Nanobody substitutions against a Planctomycetota histidine phosphatase family protein

The nanobody covered a surface made mostly of loops, with some helical residues, on a histidine phosphatase family protein from Planctomycetota. This surface combined a hydrophobic patch of leucines and prolines with a more polar region of charged side chains and accessible backbone.

Target sequence: MNDTSRQQIWVMRHAETAWSLSGQHTGLTDIPLTAKGEKAASELKPWLSKMNFSTVLSSPLTRAMTTAKLSGLESQVQPEPLLLEWDYGAYEGLKTDEIQKLHPGWDIWRDGCPKGENIEQVHSRAQQLLEKCSKLEGNIALFSHGHFSRFIIATWLGLPALCGSNFAIRAGSVTVLGYEHANKVIWSSGSLPEGPGVGR

Starting nanobody: QVQLVESGGGLVQAGGSLRLSCAASGITLSTFALAWYRQDPGKQRALVARIFKYGLTIYDDSVKGRFTISRDNAKNTVHLQMNSLKPEDTAVYYCNAYNIDTKADYWGQGTQVTVSS

The structures and outcomes described here came from computational prediction, and none was measured in a laboratory. Numbering runs sequentially along each chain rather than following an antibody scheme. Each candidate carried substitutions in the binder and was compared with the baseline, the best design up to that point.

1. Arg50Glu + Tyr54Trp + Tyr98Gln + Ile100Asn was predicted to impair binding severely. Binder Arg50 and Tyr98 had rested against target Lys115, Tyr54 against target Pro60, Leu61 and Leu84, and Ile100 against target Leu28 and Glu92. The candidate could not be placed reliably, and the charge reversal could not be separated from the other changes.

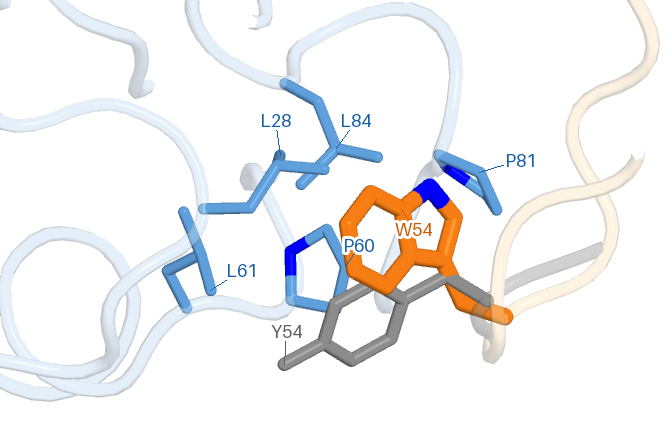
Tyr54Trp overlaid on the baseline pose, with the old side chain gray, the new one orange, and target Leu28, Pro60, Leu61, Pro81 and Leu84 blue. Throughout, dashed lines are the polar contacts of just the one model drawn; the text goes by what most predictions agree on, which may be fewer bonds.

2. With Leu56Phe, predicted affinity decreased. The binder's leucine had lain against Arg125 in a target helix. The new pose was uncertain, but a larger, rigid ring may have fitted there less well than an aliphatic side chain.

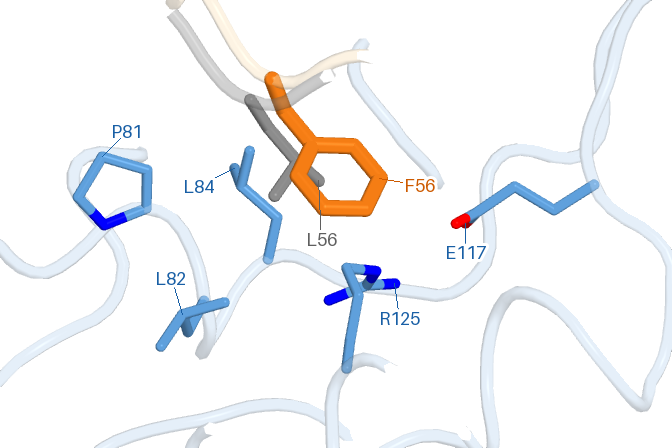
Leu56Phe beside target Pro81, Leu82 and Arg125.

3. Arg50Gln + Lys103Tyr was predicted to destabilize the complex. Binder Arg50 and Lys103 had hydrogen-bonded to the target backbone at Gly116 and Glu92, respectively. Replacing these long, positive donors may have cost those bonds, although no dependable pose showed this.

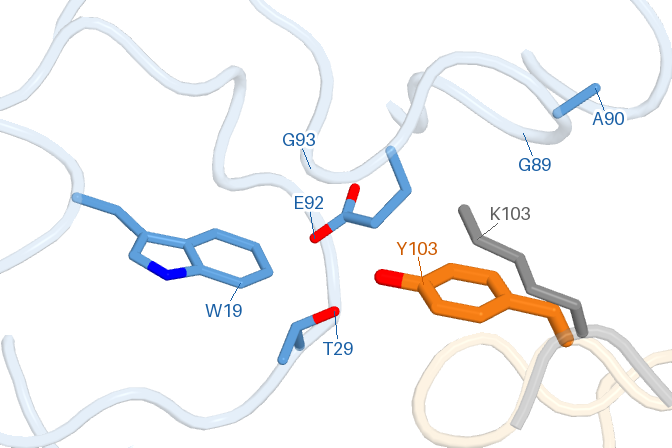
Lys103Tyr overlaid on the baseline pose near target Ala90 and Glu92.

4. Tyr54Phe was predicted to be harmless but offered no clear gain, so it was not kept. The ring still met target Pro60, Leu61 and Leu84 and also reached Pro81. This hydrophobic patch apparently had little need for the hydroxyl.

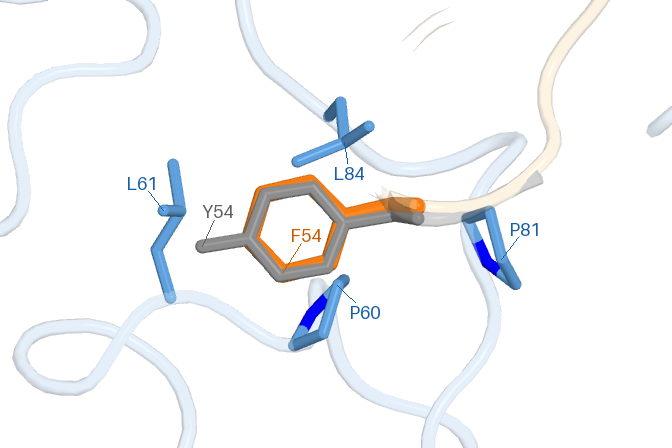
Tyr54Phe among target Pro60, Leu61, Pro81 and Leu84.

5. Ile100Met was predicted to diminish binding. The isoleucine, in the binder's CDR3 loop, had touched target Leu28 and Glu92. Methionine is also hydrophobic, so its greater length or flexibility may have been the difficulty, though its placement remained unresolved.

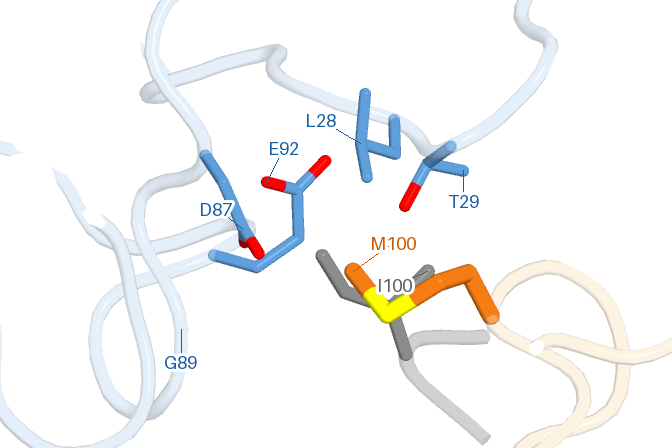
Ile100Met near target Leu28, Gly89 and Glu92.

6. For Leu56Trp + Ile100Tyr, predicted affinity decreased sharply. Bulky aromatics replaced the aliphatic side chains that had met target Arg125, Leu28 and Glu92, and no trustworthy pose emerged. Crowding would fit candidates 2 and 5, but either substitution could have dominated.

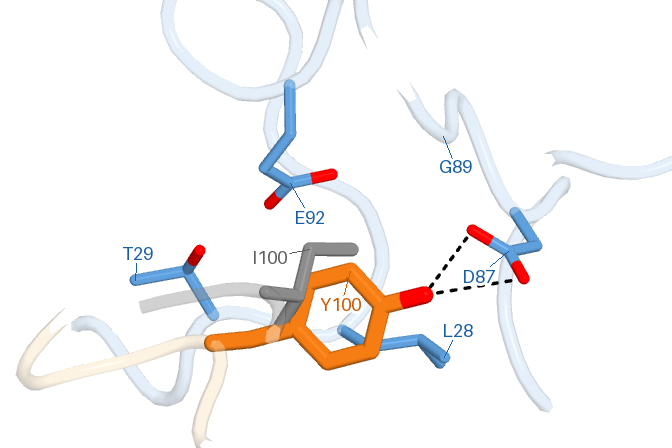
Ile100Tyr beside target Leu28, Asp87 and Glu92.

7. Ile58Phe + Tyr98Lys + Asp101Tyr + Lys103Val was predicted to be very harmful. Binder Ile58 had contacted target Glu117 and Gln121, while binder Asp101 and Lys103 had hydrogen-bonded to target Thr29 and Glu92. The new Lys98 might also have repelled target Lys115, but the model was too uncertain to identify a cause.

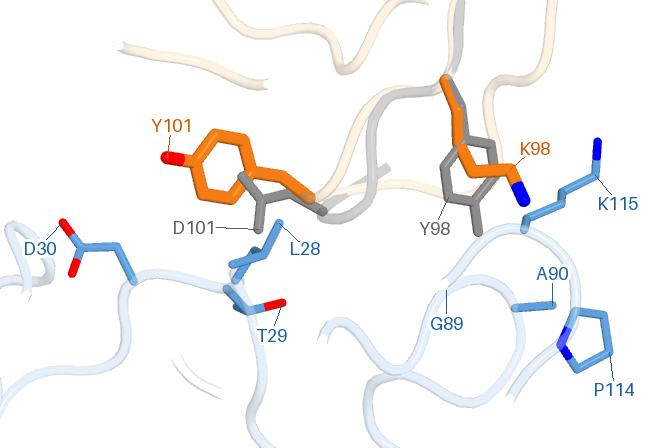
Asp101Tyr and Tyr98Lys overlaid on the baseline pose near target Thr29 and Lys115.

8. Tyr98Phe was predicted to improve binding and became the baseline. This CDR3 ring stayed against target Lys115 and gained contact with target Gly89. Removing the hydroxyl probably let it settle closer to the loop, or avoided the cost of burying a polar group.

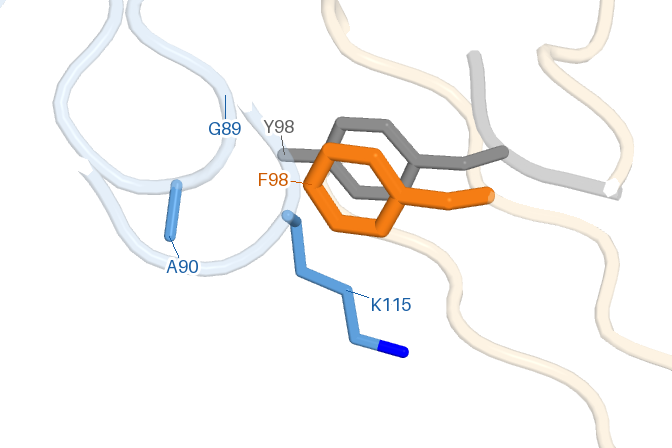
Tyr98Phe with target Gly89, Ala90 and Lys115.

9. Phe52Met + Leu56Phe + Asn96Pro + Asp101Ser was predicted to destabilize the complex greatly. Binder Phe52 had covered target Leu28 and Asp87, and binder Asn96 and Asp101 had hydrogen-bonded to target Lys115 and Thr29. The new contacts could not be established. Leu56Phe had already been unfavorable alone, and proline may additionally have distorted CDR3.

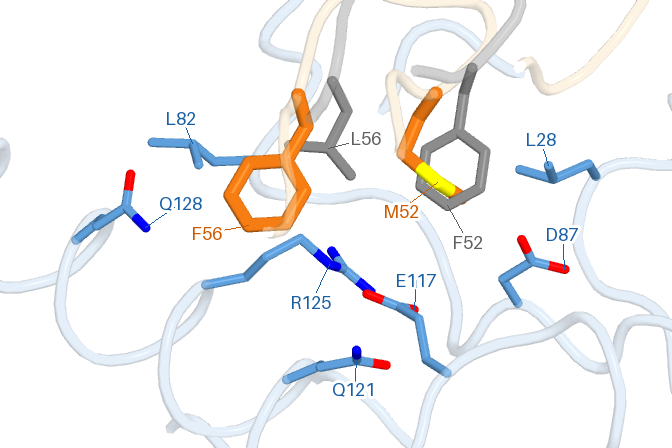
Leu56Phe and Phe52Met near target Leu28, Asp87 and Arg125.

10. Lys103Arg brought a large decrease in predicted affinity. The lysine had donated a hydrogen bond to the backbone of target Glu92, whereas arginine yielded no reliable pose. Positive charge alone seemed insufficient, perhaps because the broad guanidinium group could not fit where the compact amine had.

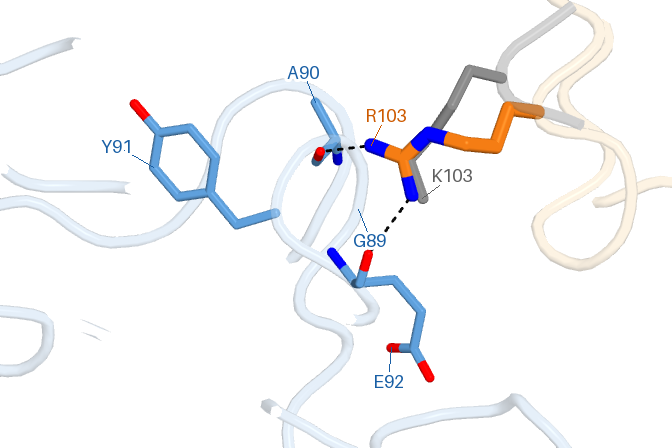
Lys103Arg beside target Gly89, Ala90, Tyr91 and Glu92.

11. Tyr54Met + Phe98Leu was predicted to diminish binding markedly. It removed the binder's rings from the target's Pro60, Leu61 and Leu84 patch and from target Gly89 and Lys115. Flat aromatic surfaces may have mattered at either site or both, though the resulting geometry was unclear.

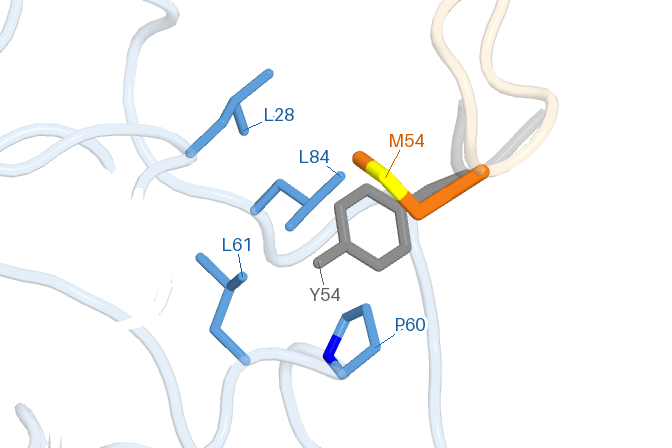
Tyr54Met overlaid on the baseline pose near target Pro60, Leu61 and Leu84.

12. Ala33Ser + Leu56Ile was predicted to boost binding, and both substitutions were carried forward. Binder Ile56 kept target Arg125 and added Pro81 and Leu82, while binder position 33 had no consistent contact before or after. Elsewhere, binder Phe52 reached target Glu117, and binder Arg50 lost its backbone bond to target Gly116. Isoleucine's branching plausibly suited the site, but its effect was not isolated.

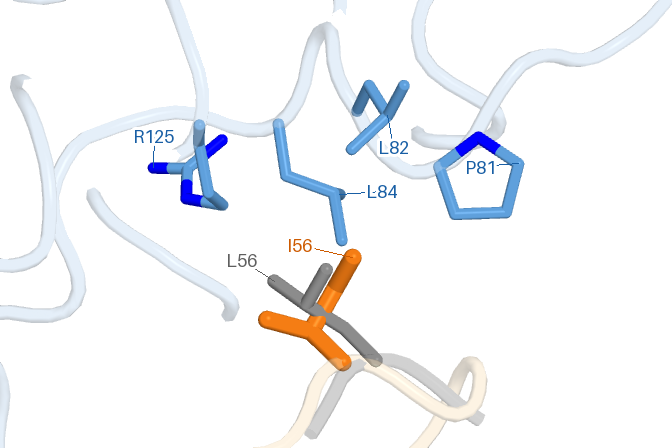
Leu56Ile among target Pro81, Leu82, Leu84 and Arg125.

13. Ile58Asn was predicted to stabilize the complex and joined the baseline. This CDR2 position kept its contact with target Gln121 and gained a hydrogen bond to target Glu117, suggesting that an amide suited these polar neighbors. Binder Arg50 traded target Lys115 for contact with Gly116 and a salt bridge to Asp87, and binder Lys53 hydrogen-bonded to the backbone of target Leu28.

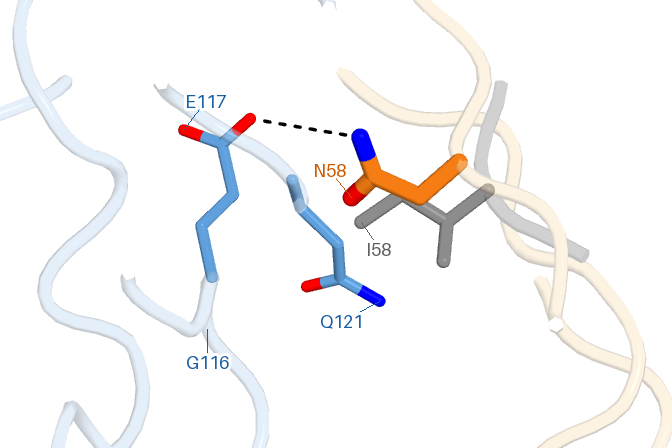
Ile58Asn with target Gly116, Glu117 and Gln121.

14. With Phe52Asn + Thr57Ala + Ile100Ser + Asp101Arg, predicted affinity increased, and the whole set was kept. Binder Asn52 retained only target Leu28, and binder position 57 still had no steady partner. Binder Ser100 exchanged target Leu28 for Gly89 while keeping Glu92, and binder Arg101 lay against target Thr29, which the aspartate had by then only grazed. Binder Tyr54 picked up target Leu28 and Leu61 as binder Lys53 stopped packing against Leu28. Binder Arg50 returned to target Lys115, leaving Asp87 and Gly116. Smaller side chains may have allowed repacking, but no single substitution could be credited.

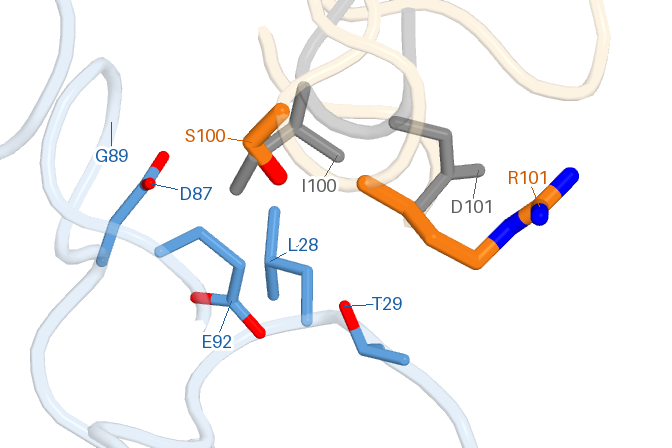
Ile100Ser and Asp101Arg near target Leu28, Thr29, Gly89 and Glu92.

15. Ser100Asn + Asp105Tyr was predicted to be strongly harmful. Binder Ser100 had sat against target Gly89 and Glu92, and binder Asp105 had formed a salt bridge with target Lys115. With no credible pose, added bulk and lost charge both remained possible explanations.

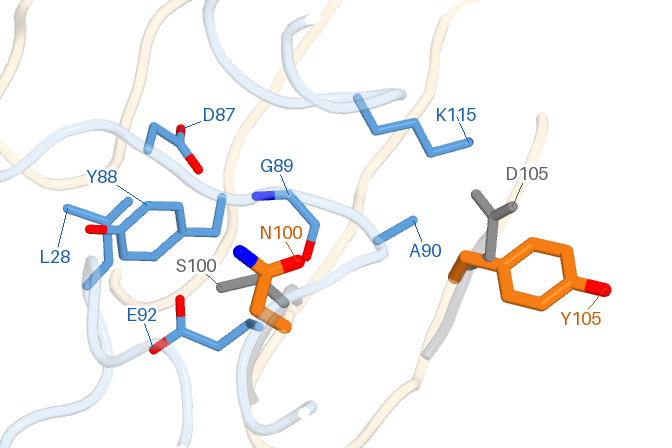
Ser100Asn and Asp105Tyr overlaid on the baseline pose near target Gly89, Glu92 and Lys115.

16. Asp105Gly was predicted to impair binding severely. It removed the carboxylate paired with target Lys115, and the binder could no longer be positioned with confidence. This pointed to an important salt bridge, although glycine might also have loosened CDR3.

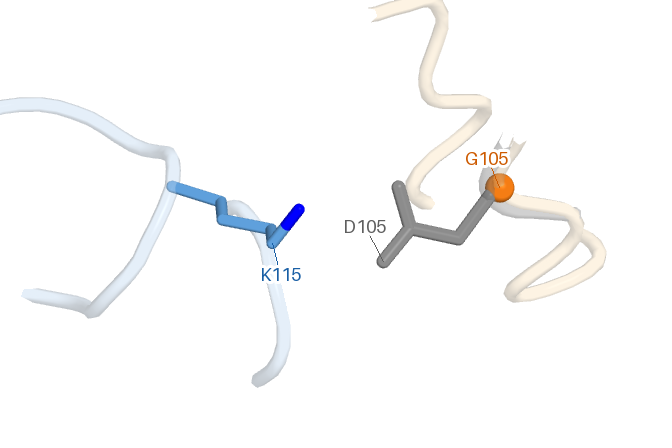
Asp105Gly overlaid on the baseline pose beside target Lys115.

The best design was candidate 14, which carried Ala33Ser + Phe52Asn + Leu56Ile + Thr57Ala + Ile58Asn + Tyr98Phe + Ile100Ser + Asp101Arg. Its interface was modelled with confidence, and it was predicted to bind far better than the starting nanobody.

Final sequence: QVQLVESGGGLVQAGGSLRLSCAASGITLSTFSLAWYRQDPGKQRALVARINKYGIANYDDSVKGRFTISRDNAKNTVHLQMNSLKPEDTAVYYCNAFNSRTKADYWGQGTQVTVSS

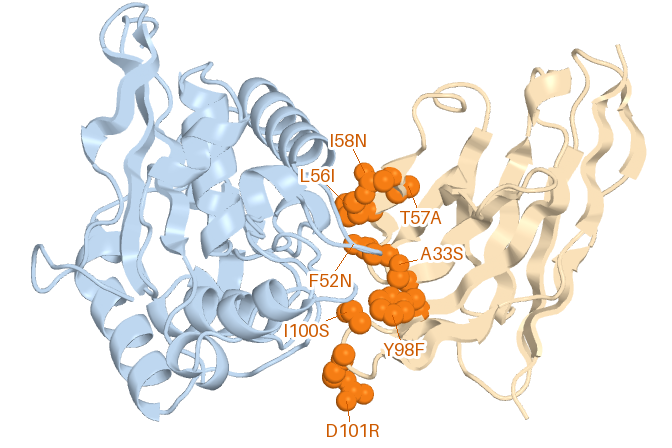
The final complex, with the target pale blue, the binder pale orange and side chains that differ from the start as orange spheres.

The predictions favored an interface carried by CDR2 and CDR3. Around target Lys115, they favored an acidic side chain at binder position 105 and phenylalanine at 98, with binder Arg50 alongside. Lysine was preferred at binder position 103, where it ended up hydrogen-bonded to the backbone of target Ala90 and Glu92. The target's leucine and proline patch accepted tyrosine or phenylalanine at binder position 54 and a branched aliphatic residue at 56. Asparagine was preferred to isoleucine at binder position 58, although its bond to target Glu117 did not persist in the final model. Binder Asn52, Ser100 and Arg101 were supported only as part of a group.

The predictions argued against aromatic bulk at binder position 56, methionine at 100, arginine at 103 and loss of the acid at 105. Matching charge or hydrophobicity was not always enough on this surface, where side-chain shape also appeared to matter.